The target is UDP-N-acetylmuramoylalanine--D-glutamate ligase from Alicyclobacillus, though the sequence used here may be just one domain of it. The site is a mostly helical surface, rich in acidic side chains, and the binder is an antibody Fv.

Target sequence: MESIKKLEVCISNLEVGTQMVWDRIGELFPDIRLIRWGCLGYCHRCIHVPYVLLNDTEYIEAQTVEELLEKVIDRIEKGSVHE

Starting antibody: VH: QVQLQQSGADLVRPGASVKLSCTASGFKYNTRGMHWVKQRPEQGLEWIGRIRPAVNLVKYAPKFQDKATLTADTSSNTAYLQLSSLTSEDTAVYYCGRGHGTISWGQGTTLTVSS VL: DIVMTQSQKLMSTSVGDRVSITCKASQIVKEDLAWYQQKPGQSPKPLIYLASNRATGVPDRFTGSGSGTDFTLTINNVQSDDLADYFCLQDNSTPSTFGAGTKLELK

Predicted structure:
Amino acid sequence: MESIKKLEVCISNLEVGTQMVWDRIGELFPDIRLIRWGCLGYCHRCIHVPYVLLNDTEYIEAQTVEELLEKVIDRIEKGSVHE
Amino acid sequence: QVQLQQSGADLVRPGASVKLSCTASGFKYNTRGMHWVKQRPEQGLEWIGRIRPAVNLVKYAPKFQDKATLTADTSSNTAYLQLSSLTSEDTAVYYCGRGHGTISWGQGTTLTVSS
Amino acid sequence: DIVMTQSQKLMSTSVGDRVSITCKASQIVKEDLAWYQQKPGQSPKPLIYLASNRATGVPDRFTGSGSGTDFTLTINNVQSDDLADYFCLQDNSTPSTFGAGTKLELK
């Protein structure tokens, strides 16, 4: 499982709740690049659920921002289990 | 190297509560979860739950939702498992473990619940 | 909950043999499968993580394989020190769940 190098968000999704995930991941994993985009191509989801992309390709969503944070941390740590 | 030191064996009466501890050393400050596992000879290993102290996120197995409470003290790198309303079914060895997929395990704490 | 089934409870073997211990998940767990060794009176020792990666200090005669639902721990050239219980663990879905274990003993 590849290590996570970047976390990407849609600006609209940040404003509806994903900002908490952005802030916490930046704080806890300072080596991960945080990248904002005007549109990530998930506009049909962007107004409904908190979500992120990891490493350009890995989409993670959840029903709450707290659940999303848990999923993202879990995924980051799976990529570094052998550390 | 990560090392996990658990509290010593305990003998308690039914109906009481107990708080088991697990102190971590030898790791960088991080967000890795602390897991708790119950082991009984005939029932095997059962995952109780996980706490991520840095973000104060706790997850429980449904079986333990009303039995266990996970807390942590980040200043001392210590995680705690509190078990309430003890019965003979709670007699077991309890392990803490750190990490995902390659859990580093503490030495275990034997809890005996006896009248 | 995902049920992890180790169909063999006890396996008898001889030093030098090749042994395969299986673990089947009731649902897909991708590669989030670990193997542990436990000897009496000791805590579990990690052997394999992410289905096929050896933990630090584990001899290369231990190999893990499989993905999805069917997983195998293979021990080549069994040593007397390998006599222990072996458990699988899935960590793909909460609650994390363990197999019931396979005891490896000498004939």

Numbering runs sequentially along each chain, with antibody residues marked heavy or light. Each mutant is built on the template, the best design so far, and compared with it. Every structure and every effect on binding here comes from computation, not measurement.

Heavy Arg52, in CDR-H2, lies against the target's Ile73 and forms salt bridges with Asp74 and Glu77. Light Tyr49, a framework residue, touches target Val81. True or false: heavy Arg52→Lys with light Tyr49→Leu strengthens binding.

Prediction: false, binding gets weaker. The mutant has no reliable modelled pose. Lysine keeps the charge but may not span the acids as arginine does, though losing the tyrosine could also be responsible.

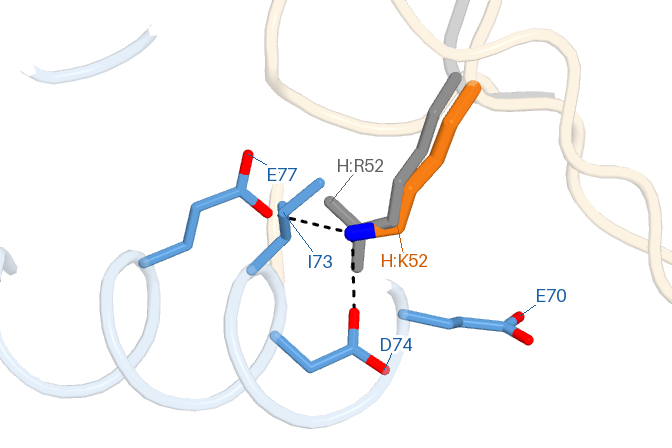
Heavy Arg52→Lys near target Glu70, Ile73, Asp74 and Glu77, with the old side chain gray, the new one orange and the target's residues blue. Each close-up shows one of several predicted models, with close polar atoms joined by dashes; the text follows the consensus of the predictions, so the two can differ.

Heavy Arg32, in CDR-H1, hydrogen bonds to the target's Glu77 and Ser80, while heavy His100, in CDR-H3, rests on target Lys78. Does combining heavy Arg32→Lys, Arg52→Leu and His100→Leu give better or worse binding?

Prediction: worse. Again the antibody cannot be placed with confidence. Leucine cannot replace the salt bridges of heavy Arg52, a plausible cause, but the three changes are not separated.

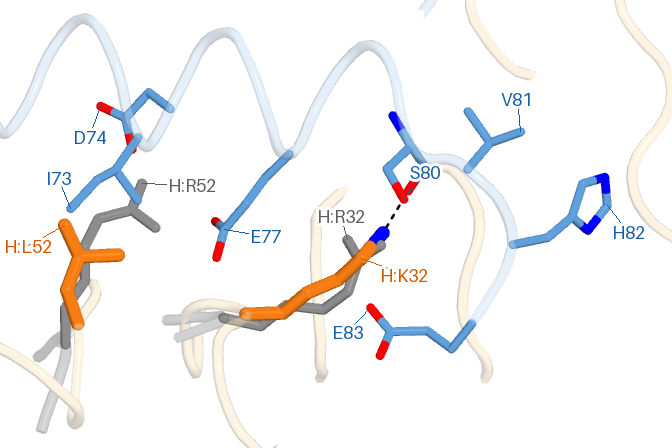
Heavy Arg32→Lys and Arg52→Leu, with target Ile73, Asp74, Glu77 and Ser80.

Heavy Leu57, also in CDR-H2, sits against the target's Leu69 and Glu70. Would you expect heavy Leu57→Gln, together with heavy Arg52→Val, to destabilise the complex?

Prediction: yes, and severely. No dependable pose emerges. Valine is too short and nonpolar to engage the acids, and glutamine may give up some nonpolar contact as well.

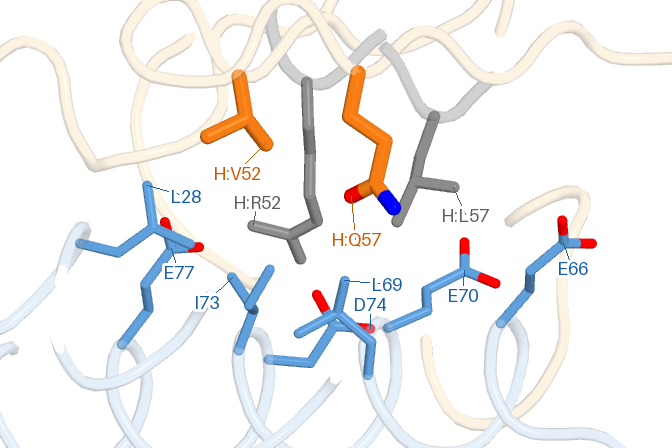
Heavy Arg52→Val and Leu57→Gln, with target Leu69, Glu70, Ile73, Asp74 and Glu77.

Light Asn92, in CDR-L3, only grazes target Lys78, the residue that heavy His100 leans on. What happens to affinity with heavy His100→Met and light Asn92→Arg?

Prediction: nothing to speak of. Neither new side chain keeps a stable contact with the target, while light Asp91 gains a salt bridge to Lys78. That may offset the lost packing, or the histidine may have contributed little.

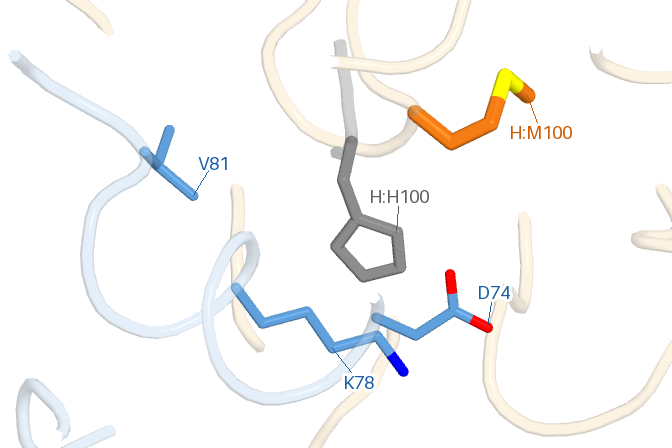
Heavy His100→Met near target Asp74, Lys78 and Val81.

Heavy Arg50, in CDR-H2, forms a salt bridge with target Glu70. Say we make heavy Arg50→Lys: gain, loss or no real change?

Prediction: no real change, so the starting design remains the template. The lysine pairs with both Glu70 and Asp74 on the target, and heavy Lys59 now touches Glu70. Either positive side chain seems to serve here.

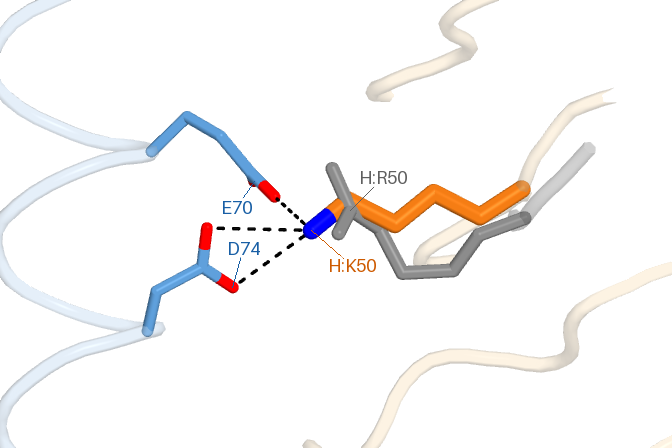
Heavy Arg50→Lys beside target Glu70 and Asp74.

Heavy Leu57 still lies on target Leu69 and Glu70. Is the heavy Leu57→Tyr mutant a poorer binder than the template?

Prediction: no, it is a better one, and it becomes the template. Tyrosine trades the contact with Leu69 for packing along the target's Glu66, Glu67 and Glu70. Its broad ring probably covers the glutamates' carbon stems better, and its hydroxyl suits the polar surroundings.

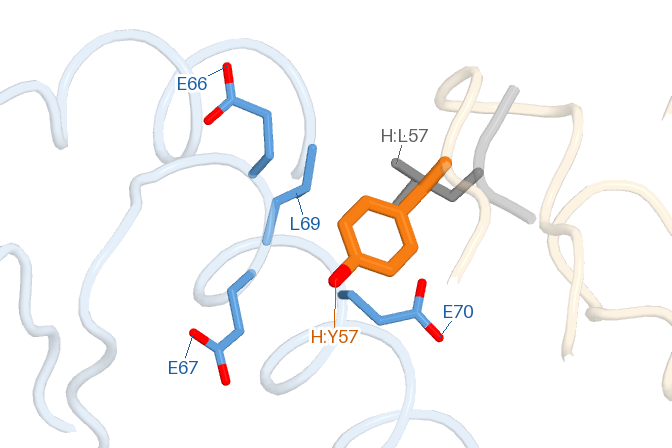
Heavy Leu57→Tyr among target Glu66, Glu67, Leu69 and Glu70.

In this template heavy Arg52 touches target Ile73 and bridges Glu70 and Glu77, near the glutamates under heavy Tyr57. True or false: heavy Arg52→Tyr with heavy Tyr57→Phe strengthens binding.

Prediction: false, binding gets much weaker. The pose becomes too uncertain to read contacts from. Losing a positive charge among the acids looks more damaging than losing a hydroxyl, although both go at once.

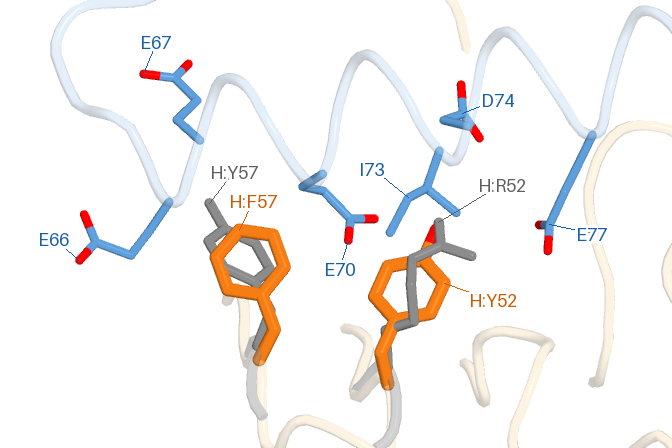
Heavy Arg52→Tyr and Tyr57→Phe overlaid on the template's pose, with target Glu66, Glu67, Glu70, Ile73 and Glu77.

Heavy Arg50 still pairs with target Glu70, while heavy His100 now only brushes target Val81. Does heavy Arg50→Lys with heavy His100→Ile bind better or worse than the template?

Prediction: better, and both changes are carried forward. The lysine packs against target Glu70 and pairs with it and Asp74, and the isoleucine settles on Lys78. Heavy Thr31 loses touch with target Leu28 and Phe29. Since the lysine alone made little difference earlier, isoleucine against the nonpolar stem of Lys78 is a tempting explanation, but it is never tested alone.

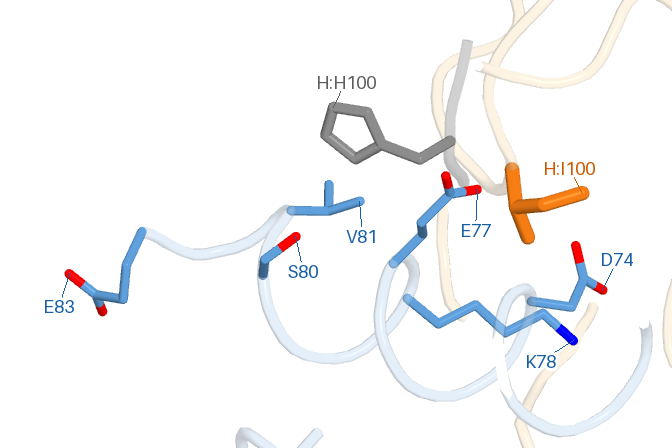
Heavy His100→Ile near target Glu77, Lys78 and Val81.

Light Tyr49 rests on target Val81, and light Asn53, in CDR-L2, touches and hydrogen bonds to target His82. Would light Tyr49→His with light Asn53→Phe destabilise the complex?

Prediction: no, stability likely stays about the same, and the template stands. Histidine still meets Val81, and phenylalanine lies against His82 without the hydrogen bond. This edge of the site appears to accept different side chains.

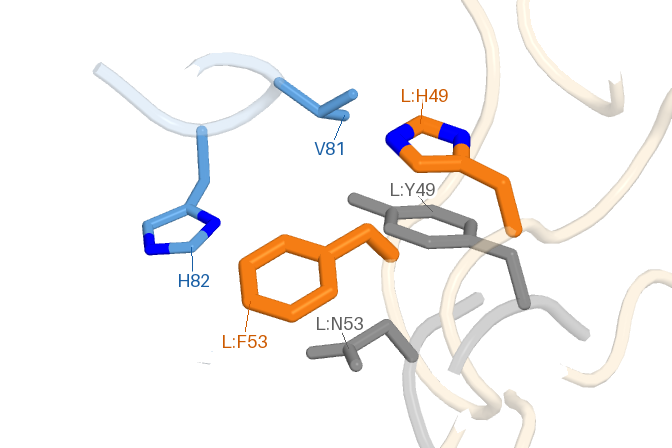
Light Tyr49→His and Asn53→Phe beside target Val81 and His82.

Neither heavy Tyr29, in CDR-H1, nor heavy Ile103, in CDR-H3, has a lasting contact with the target. What affinity change would you expect from heavy Tyr29→Thr with heavy Ile103→Leu?

Prediction: an increase, making this the template. The new residues make no stable target contact either, though heavy Thr31 regains target Leu28. The contacts do not really explain the gain, which might reflect a shift in loop shape.

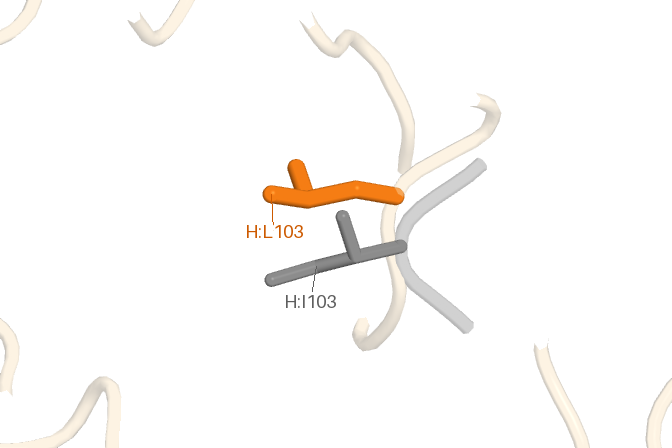
Heavy Ile103→Leu, with no target residue near enough to draw.

Heavy Lys50 bridges the target's Glu70 and Asp74, and light Leu50, in CDR-L2, currently leans on target Lys78. Say we make heavy Lys50→Asn and light Leu50→Ile: gain, loss or no real change?

Prediction: loss. Isoleucine keeps the Lys78 contact, but asparagine offers only a hydrogen bond to Glu70. Heavy Tyr57 lets go of target Glu67 and heavy Thr31 of Leu28, although light Asn53 gains a hydrogen bond to His82. The missing salt bridges are the likelier cause, given that both arginine and lysine suit heavy position 50.

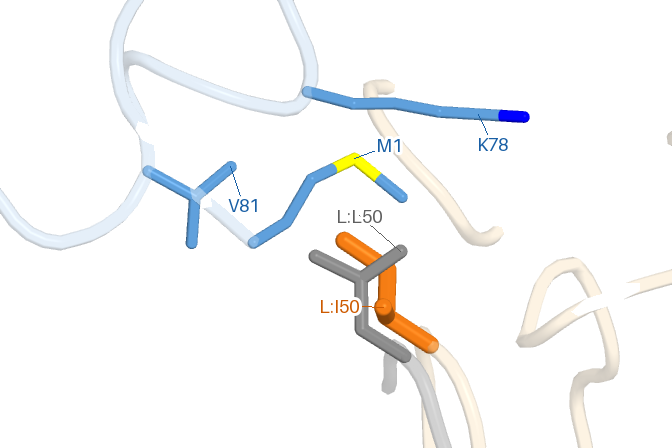
Light Leu50→Ile near target Met1, Lys78 and Val81.

Heavy Thr31, in CDR-H1, touches target Leu28, and light Leu50 remains on target Lys78. Is the mutant with heavy Thr31→Ala and light Leu50→Pro a poorer binder?

Prediction: no, an equivalent one, and neither change is kept. Alanine just skims target Glu77, proline meets Met1, and light Tyr49 gains a backbone hydrogen bond with His82. The original contacts seem replaceable.

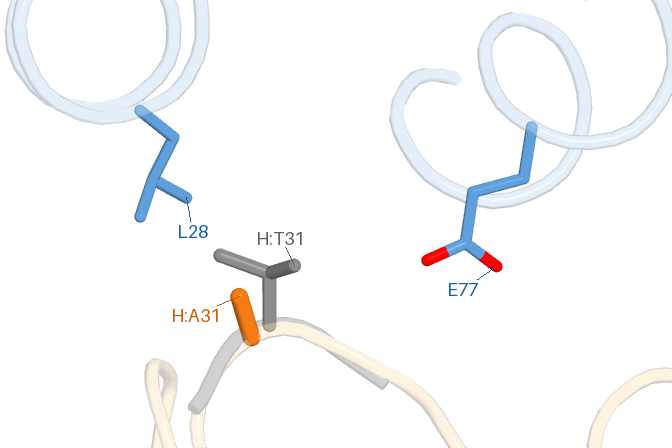
Heavy Thr31→Ala with target Leu28 and Glu77.

Heavy Tyr57 now packs against target Glu67 and Glu70 and hydrogen bonds to Glu67, while light Asn53 hardly reaches target His82. True or false: heavy Tyr57→Phe with light Asn53→Ile strengthens binding.

Prediction: false, binding is essentially unchanged, so the template stays. Phenylalanine lies on target Glu66 and Glu70, isoleucine finds no regular partner, and heavy Arg52 adds a salt bridge to Asp74. The ring therefore seems to matter more than the hydroxyl, which points to heavy Arg52→Tyr as the main problem in the earlier phenylalanine mutant.

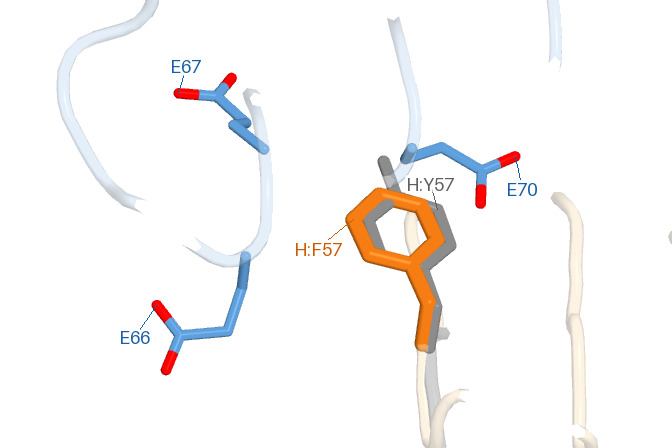
Heavy Tyr57→Phe against target Glu66, Glu67 and Glu70.

Heavy Gly101, in CDR-H3, makes only glancing contact with target Lys78. Heavy Lys28 and light Glu31, each in its chain's first CDR, have no consistent target partner. Do heavy Lys28→Thr, heavy Gly101→Ala and light Glu31→Asp together give better or worse binding?

Prediction: better, and all three join the template. Alanine packs against target Val81, aspartate brushes Met1, and threonine stays out of contact. Heavy Arg32 also gains packing and a salt bridge with target Glu77. The added methyl may fill a small gap or steady the loop, but no single change can be credited.

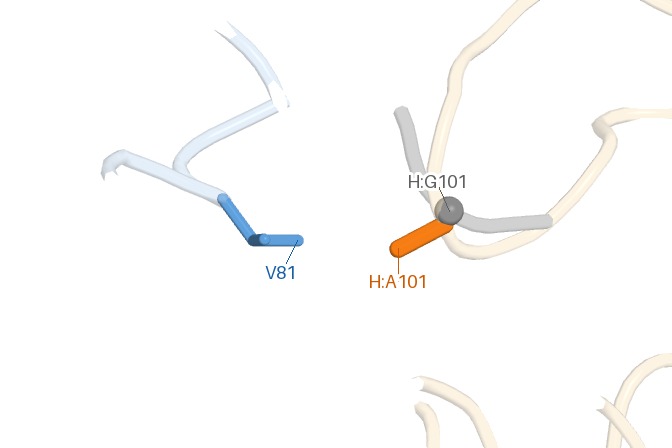
Heavy Gly101→Ala beside target Val81.

Heavy Val55, in CDR-H2, sits on the target's Leu69 and Ile73. Heavy Arg52 touches Ile73 and bridges Glu70 and Glu77, and heavy Thr29 has no stable contact. Would heavy Thr29→His, Arg52→Tyr and Val55→Leu destabilise the complex?

Prediction: yes, greatly. The new tyrosine touches and hydrogen bonds to target Glu70, but the salt bridges and Ile73 contact at that position are gone. Leucine covers Leu69, Glu70 and Ile73, histidine stays clear of the target, and heavy Tyr57 loses its hydrogen bond to Glu67. Losing the arginine is again the leading suspect, though the bulkier leucine could contribute.

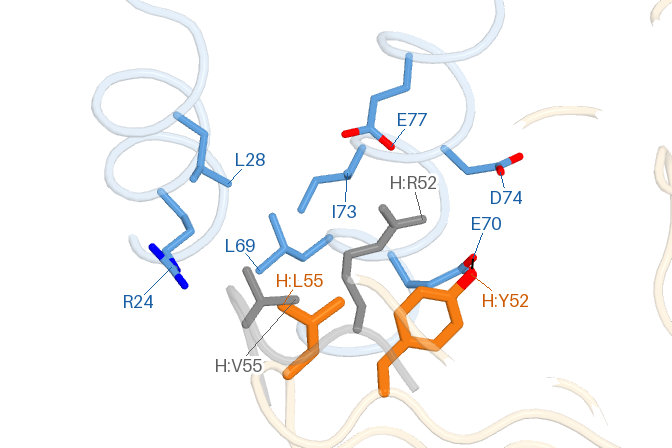
Heavy Val55→Leu and Arg52→Tyr, with target Leu69, Glu70, Ile73 and Glu77.

The best design overall is the last template, carrying heavy Lys28→Thr, Tyr29→Thr, Arg50→Lys, Leu57→Tyr, His100→Ile, Gly101→Ala and Ile103→Leu, plus light Glu31→Asp. It is predicted to bind far better than the starting antibody, with a confidently modelled interface.

Final antibody: VH: QVQLQQSGADLVRPGASVKLSCTASGFTTNTRGMHWVKQRPEQGLEWIGKIRPAVNYVKYAPKFQDKATLTADTSSNTAYLQLSSLTSEDTAVYYCGRGIATLSWGQGTTLTVSS VL: DIVMTQSQKLMSTSVGDRVSITCKASQIVKDDLAWYQQKPGQSPKPLIYLASNRATGVPDRFTGSGSGTDFTLTINNVQSDDLADYFCLQDNSTPSTFGAGTKLELK

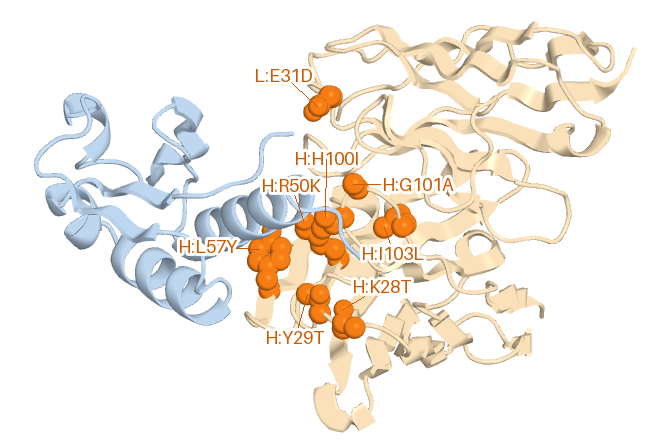
The final complex, with the target pale blue, the antibody pale orange and side chains that differ from the start as orange spheres.

So what does this target want? The predictions favor positive charge facing its acidic helix: arginine at heavy 52 across Glu70 and Glu77, lysine or arginine at heavy 50 by Glu70, and heavy Arg32 by Glu77. They also favor an aromatic ring at heavy 57, lying along the glutamates.

Around those charges, the best model has compact nonpolar side chains, with heavy Val55 on target Leu69 and Ile73, heavy Ile100 on Glu77 and Lys78, and heavy Ala101 on Val81. Light Asp32 and Asp91 supply negative charge for target Lys78. Heavy 31 and light 49, 50 and 53 look more forgiving.

The predictions argue against a neutral residue at heavy 50 and, above all, against replacing heavy Arg52. That arginine is never changed alone, but every mutant lacking it, even the one with lysine, is predicted to bind worse.